The target was a bacterial virulence factor domain-containing protein, possibly a single domain of it.

Target sequence: MAQFTILYWQDIPSLVEARAGRKRAKIQLSDRFQELIDSVAMRKGLFGTDSYLEEWRKGSPEQCDGSPEEVARAVADDLEARYESIEAEAMAAAIAARKATNKSD

Starting nanobody, numbered sequentially along the chain: QVQLVESGGGLVQAGGSLRLSCAASGRTDSIHLMGWFRQAPGKEREFVAAIFRKSGSTYYADSVKGRFTISRDNAKNTVYLQMNSLKPEDTAVYYCAAGSLDSDSDDLVSYILYWGQGTQVTVSS

Computed backbone of the complex, before any changes:
């Protein structure tokens, strides 16, 4: 039984950590996730600002059967498999936010 | 540690062109993105353009789209900003930036952005 957490920027995952007692495992998601984070930040005008750093957050801890290594791998593999939907949601939200700002002109 | 050295700034007439360069040195294997920001007197620093090291994807501020082109030479750890059709409102100090990931950190600030010293671009009308 291990407990895992996901590090996010806004709703985009970046890293998975799992723990059981003193044992821990950490998996950095593939580079495309960080590219997505920075792309969204650029579109929202957050990139290179203190506001960018404020958007990092840890998700709520969850329990999962397995060793920390097995749990971190399984969670990371699931997130990697869902990249296209994660990208689509994040980009749609960023585009909608820019359009709303422009229409308030 | 990453060091960034900009070059290519100067004085140019409106409608002219300049090409900025930025070379990165030090621990360059951790750089995932390089780009440019600018700061005009009395204004906040603003994003100009960026290029991702692996994918080569580019992003531009709306104010420079179609006029500026960012490109890279990964072998030299160098990015370039080709600035065409320059306007007086492009006058600013241009800063090179490099984004670096610390994959071993549990810290909320696992992303480090390095800055150059800046190069002045002045566009006269």

All structures and binding effects here were predicted from modelled interfaces, and none was measured.

With S55K, S105H and L108T, the first step, the binder was predicted to hold the target far less firmly. In the starting design, Ser55 had hydrogen-bonded to target Glu35, the backbone of Ser105 had bonded to target Lys26, and Leu108 had rested against target Leu7 and Lys58. The variant could not be placed reliably, so the loss could not be traced to any one edit.

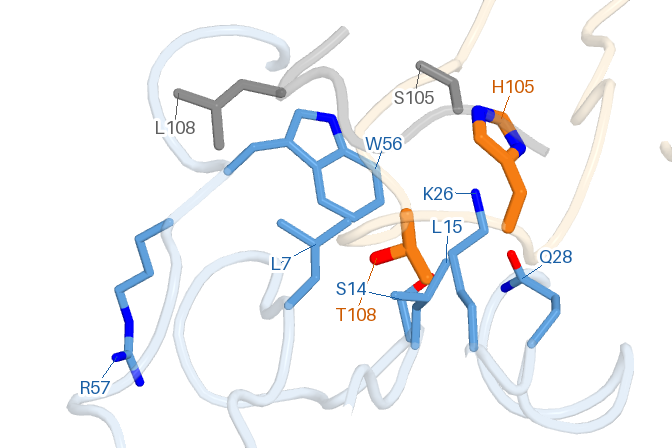
L108T and S105H, laid onto the earlier pose near target Leu7, Lys26 and Trp56, with old side chains gray, new ones orange and target residues blue. Dashes in these pictures mark polar contacts in a single prediction; the text goes by what most predictions agree on, which may be fewer bonds.

L33N, S105E and Y111D appeared to impair predicted binding severely, and again no dependable pose emerged. Binder Leu33 had touched target Phe47, while binder Tyr111 had lain against target Gln34, Asp38, Phe47 and Tyr52 and hydrogen-bonded to Asp38. Small polar replacements probably gave up that packing, and an aspartate may have been repelled by Asp38.

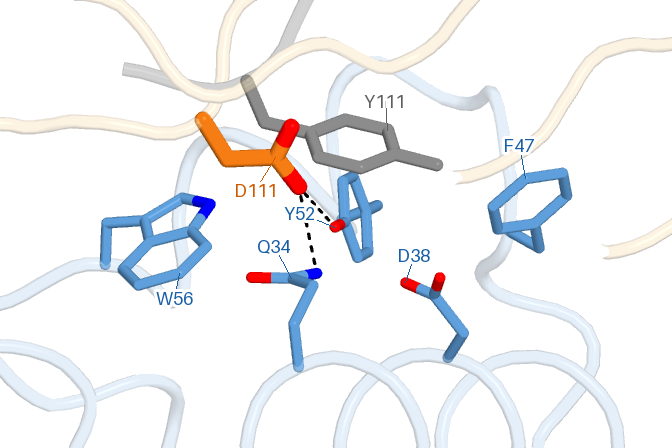
Y111D with target Gln34, Asp38, Phe47 and Tyr52.

For F52N, D104W and Y111N, the computed result was a large loss relative to the parent sequence. Binder Phe52 had covered Glu35, Asp38 and Met42 on a target helix, whereas binder Asp104 had only grazed target Lys26. Removing the rings at 52 and 111 was a plausible cause, but with no trustworthy pose the bulky new tryptophan could not be excluded.

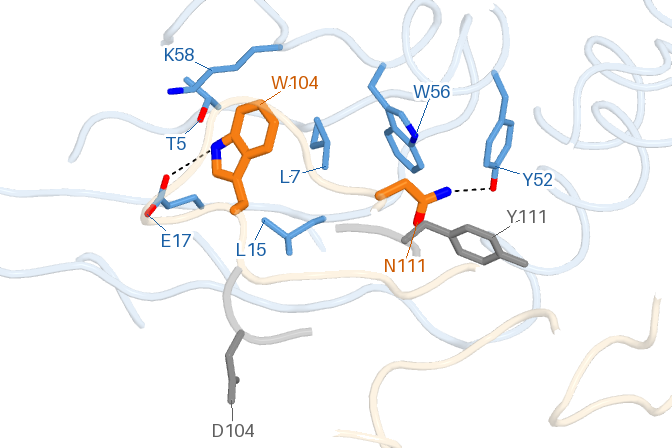
Y111N and D104W with target Leu7, Leu15, Tyr52 and Trp56.

H32Y, Y59R and V109P were predicted to enhance affinity, and the variant became the parent sequence. In CDR1, Tyr32 kept the histidine's packing on target Gln34 and Asp38 and its hydrogen bond to Asp38, and added a bond to Gln34. In CDR2, Arg59 stayed against target Met42 and bonded to Ser39, giving up the tyrosine's contact with Arg43. In CDR3, Pro109 reached target Leu7, where the valine had made no lasting contact. Together these seemed to outweigh losses elsewhere, including the salt bridge from binder Asp62 to target Arg98.

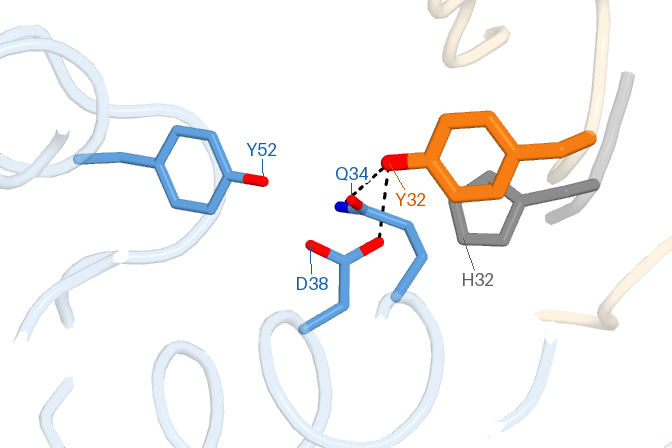
H32Y with target Gln34, Asp38 and Tyr52.

With S103Y, the modelled binder held the target more firmly, and this edit was carried forward too. The CDR3 serine had merely brushed target Leu15, Lys26 and Gln28. The tyrosine lay across Leu7, Leu15 and Gln28 on the target's strands, and its backbone hydrogen-bonded to Lys26. Binder Leu101 and Leu108 now met target Trp56, and the backbone of binder Asp106 bonded to target Lys58. The ring probably covered an underused hydrophobic patch and helped seat the surrounding loop.

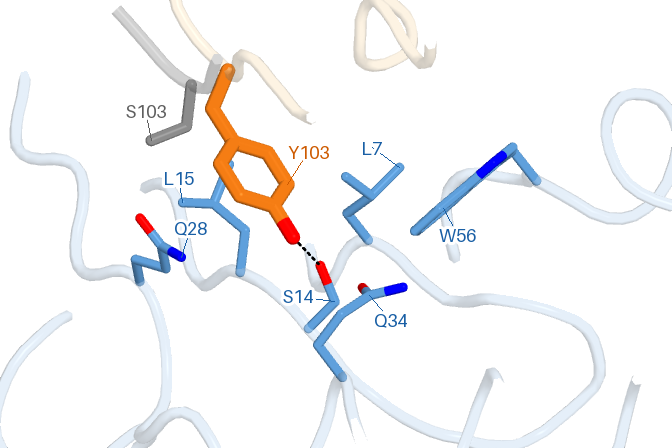
S103Y with target Leu7, Leu15, Gln28 and Trp56.

S55Q, L101V and D106L appeared to weaken predicted binding greatly, leaving no reliable model of the complex. In the parent sequence, Ser55 had bonded to target Glu35, Leu101 had touched target Gln34 and Trp56, and Asp106 had formed a salt bridge with target Arg24. Leucine could not supply that charge and valine has less reach than leucine, though the contributions could not be separated.

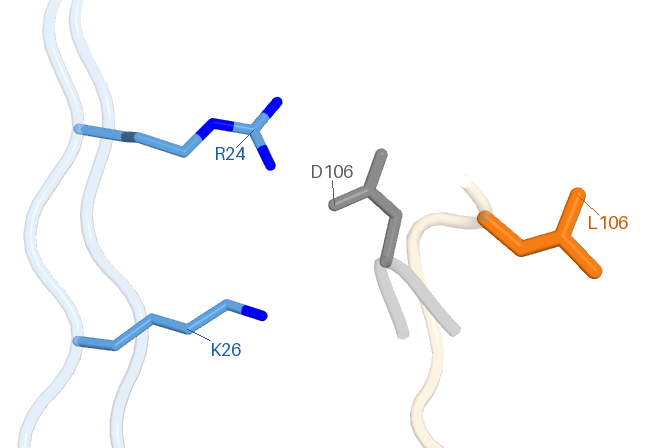
D106L with target Arg24 and Lys26.

The F52Y, Y103F and L108D variant showed a large computed loss against the parent sequence. Binder Tyr52 added a hydrogen bond to target Asp38, and Phe103 kept the tyrosine's main packing but lost the backbone bond to target Lys26. Asp108 traded the leucine's contacts with target Trp56 and Arg57 for a salt bridge to Lys58. Binder Pro109 also left Trp56, and binder Asp106 lost its backbone bond to Lys58. The new polar contacts apparently did not make up for a looser CDR3.

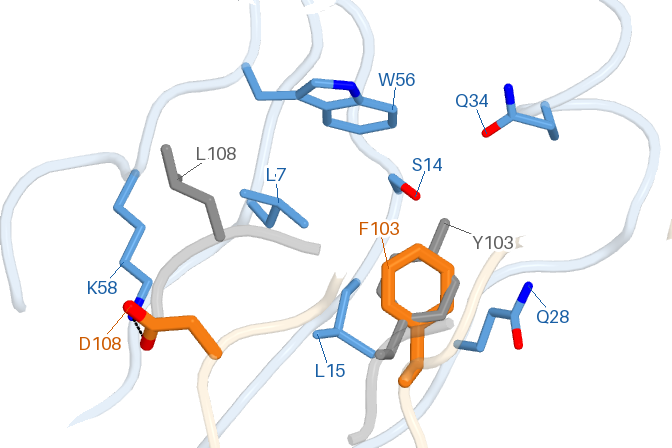
Y103F and L108D with target Leu7, Leu15, Trp56 and Lys58.

Y32S, L101E and P109F were predicted to reduce affinity sharply. Serine was probably too short to replace Tyr32 against target Gln34 and Asp38, glutamate put a charge where Leu101 had met target Trp56, and phenylalanine may have crowded the proline's place by target Leu7 and Trp56. No convincing pose was available to check these ideas.

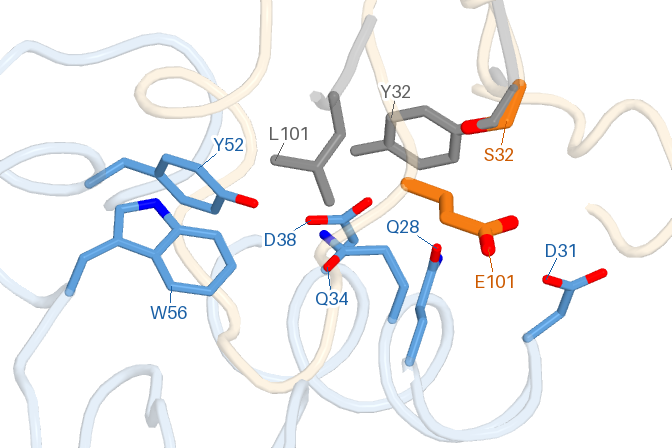
Y32S and L101E, laid onto the earlier pose, with target Gln34, Asp38 and Trp56.

With L33I, R53L and K54R, the binder was expected to grip the target more firmly, and all three edits entered the parent sequence. Ile33 touched target Phe47 as the leucine had, and binder position 53 made no persistent contact before or after. Arg54 kept the lysine's salt bridge to target Asp31 and also packed against it, perhaps helped by its broad guanidinium group. Binder Leu113 picked up target Gly48. These modest changes did not single out one edit as the cause.

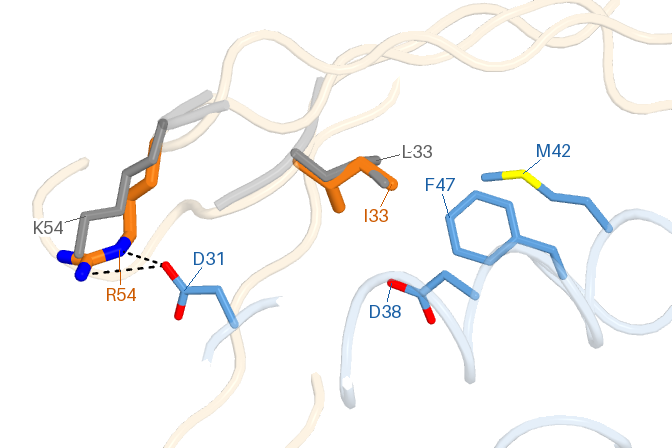
L33I and K54R with target Asp31 and Phe47.

Y111R appeared to impair predicted binding and was not kept. By this step the CDR3 tyrosine sat against target Tyr52 and Leu53. Arginine kept Tyr52, touched target Phe47 and formed a salt bridge with target Asp38, but lost Leu53. Even with new hydrogen bonds from binder Tyr103 to target Ser14 and Gln34, a charged chain seemed a poor substitute for a ring on this largely hydrophobic surface.

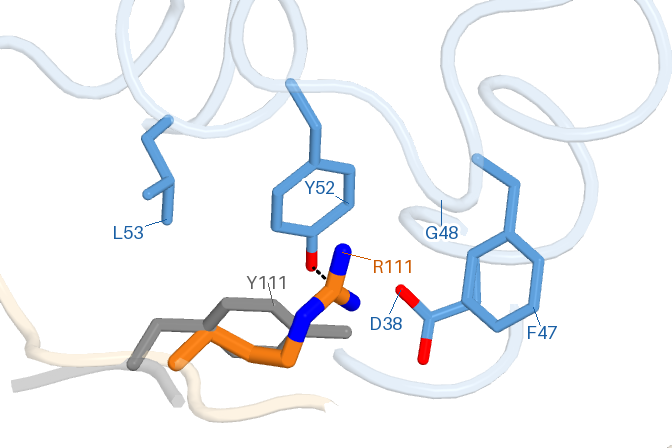
Y111R with target Asp38, Phe47, Tyr52 and Leu53.

For Y111F, the computed result was rough parity with the parent sequence, which kept its tyrosine. Phenylalanine retained target Tyr52 and Leu53 and added target Phe47, while binder Arg54 lost its packing against target Asp31. This suggested that the ring did the useful work at 111 and that the hydroxyl was dispensable.

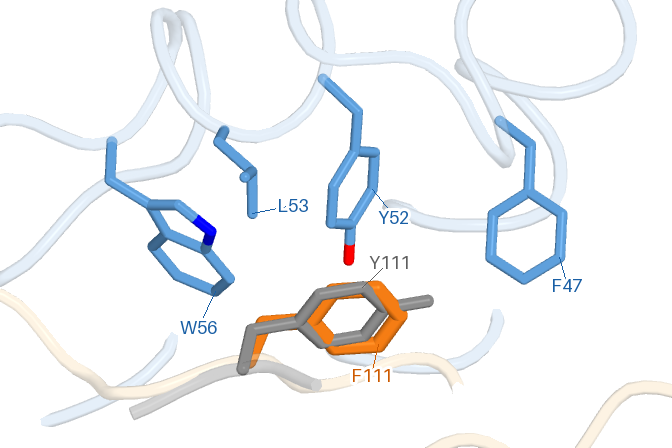
Y111F with target Phe47, Tyr52, Leu53 and Trp56.

L101D was predicted to reduce affinity by a wide margin. The leucine had rested on target Gln34 and Trp56, whereas the aspartate only skimmed target Gln28. Binder Tyr103 gained a hydrogen bond to target Ser14 but came away from Leu7, and the backbone bond from binder Asp106 to target Lys58 disappeared. This lone edit implied that nonpolar packing at 101 supported other parts of CDR3 as well.

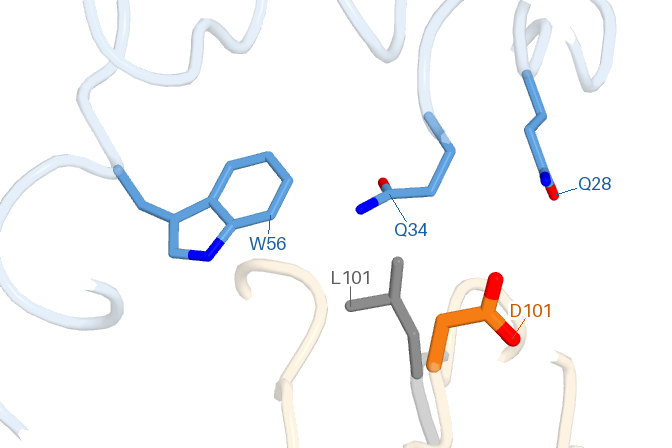
L101D with target Gln28, Gln34 and Trp56.

With Y32L, S55T and L108K, the modelled binder held the target much less firmly and found no well-defined position. Leucine could not make the side-chain hydrogen bonds of Tyr32 to target Gln34 and Asp38. Threonine added a methyl group where Ser55 had bonded to target Glu35, and lysine brought positive charge to where Leu108 had touched target Trp56 and Arg57. Any of these might have contributed.

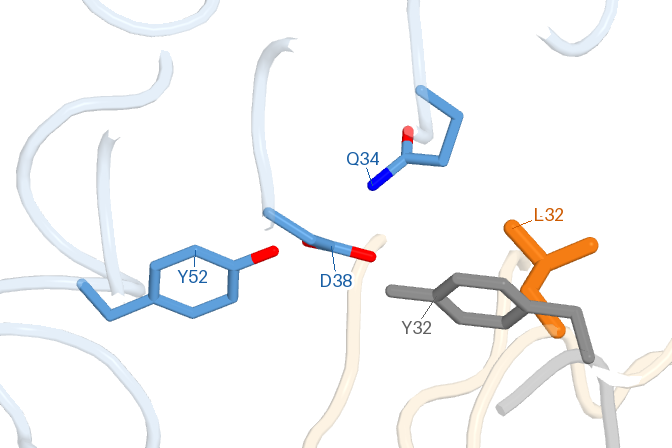
Y32L with target Gln34, Asp38 and Tyr52.

Y111K appeared to weaken predicted binding. Like the arginine, lysine formed a salt bridge with target Asp38 and lay against target Phe47 and Tyr52, but lost the tyrosine's contact with target Leu53. The agreement strengthened the inference that aromatic packing was worth more here than an ion pair.

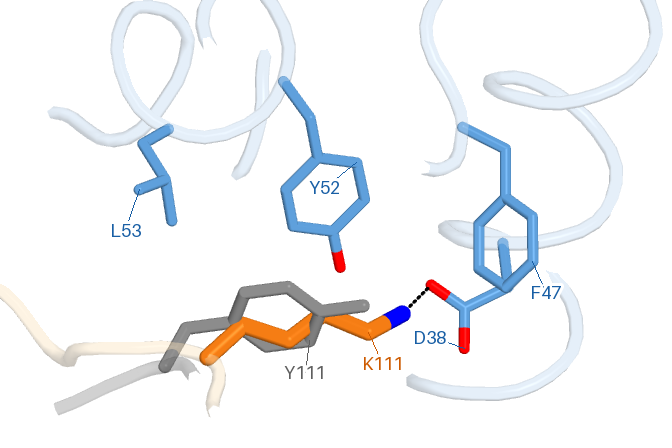
Y111K with target Asp38, Phe47, Tyr52 and Leu53.

For R54H, R59L and P109V, the computed outcome was a large loss relative to the parent sequence. His54 hardly reached target Asp31, and the salt bridge was gone. Leu59 touched target Ser39 but lost the arginine's hydrogen bond to it and the contact with Met42. Val109 kept target Trp56 but not Leu7, and binder Leu101 came away from Trp56. The loss probably reflected thinner contact on both the helix and the strands.

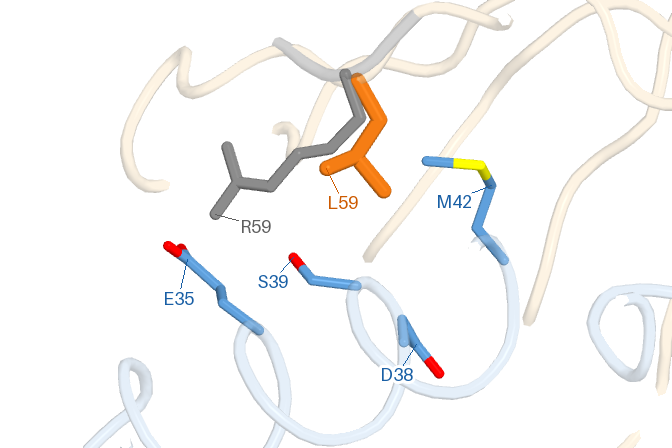
R59L with target Glu35, Asp38, Ser39 and Met42.

S57N, D106T and Y111V were predicted to reduce affinity and were not adopted. Binder Asn57 hydrogen-bonded to target Glu35, which the serine had only brushed. Thr106 escaped the aspartate's unfavorable closeness to target Glu17, but lost its salt bridges to target Arg19 and Arg24 and its backbone bond to Lys58. Val111 kept target Tyr52 but not Leu53, and binder Leu101 and Tyr103 also shed contacts. The CDR3 losses seemed to outweigh the new bond.

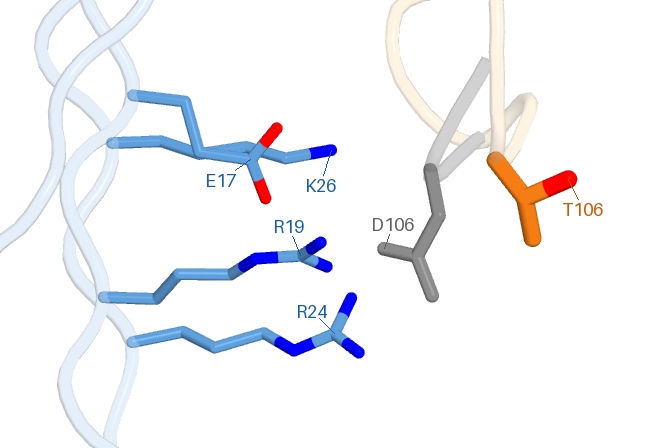
D106T with target Glu17, Arg19, Arg24 and Lys26.

The best design overall carried H32Y, L33I, R53L, K54R, Y59R, S103Y and V109P. It was predicted to bind far better than the starting nanobody, with a confidently modelled interface.

Final sequence: QVQLVESGGGLVQAGGSLRLSCAASGRTDSIYIMGWFRQAPGKEREFVAAIFLRSGSTRYADSVKGRFTISRDNAKNTVYLQMNSLKPEDTAVYYCAAGSLDYDSDDLPSYILYWGQGTQVTVSS

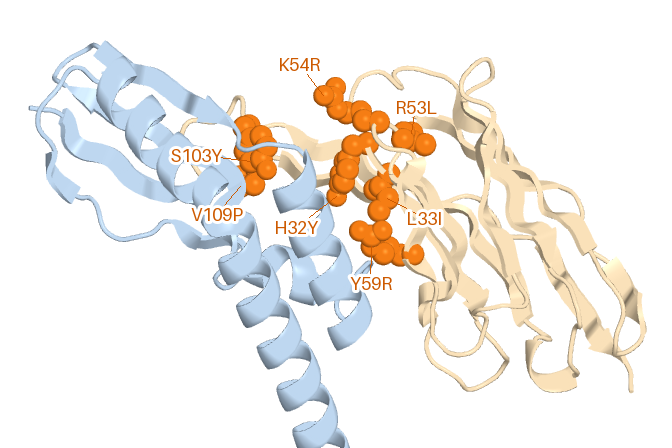
The whole final complex, with the target pale blue, the binder pale orange and side chains that differ from the start as orange spheres.

On the target's strands, the predictions favored a CDR3 rich in nonpolar packing: tyrosine at 103 over target Leu7 and Leu15, and leucine at 101 against target Trp56, joined by binder Leu108 and Pro109. Beside target Tyr52 and Leu53, they favored an aromatic ring at 111, either tyrosine or phenylalanine. Single edits supported the preferences at 101, 103 and 111, while the rest came from grouped edits and modelled contacts and were less certain.

Along the acidic helix, the favored binder offered hydrogen-bond donors and positive charge: Tyr32 for target Gln34 and Asp38, Arg54 for Asp31, Ser55 for Glu35 and Arg59 for Ser39, with binder Phe52 lying over Glu35 and Asp38. At 106, an aspartate complemented target Arg19 and Arg24. Binder Ile33 and the unedited framework residues Phe37 and Phe47 gave nonpolar cover around the target's own Phe47, and binder Asp62 again paired with target Arg98.

The predictions argued against an acidic residue at 101, a basic one at 111 and, more tentatively, a charge at 108 or the loss of the rings at 32 and 52. Wherever an edit traded CDR3 packing for a new salt bridge, the variant was predicted to bind less well.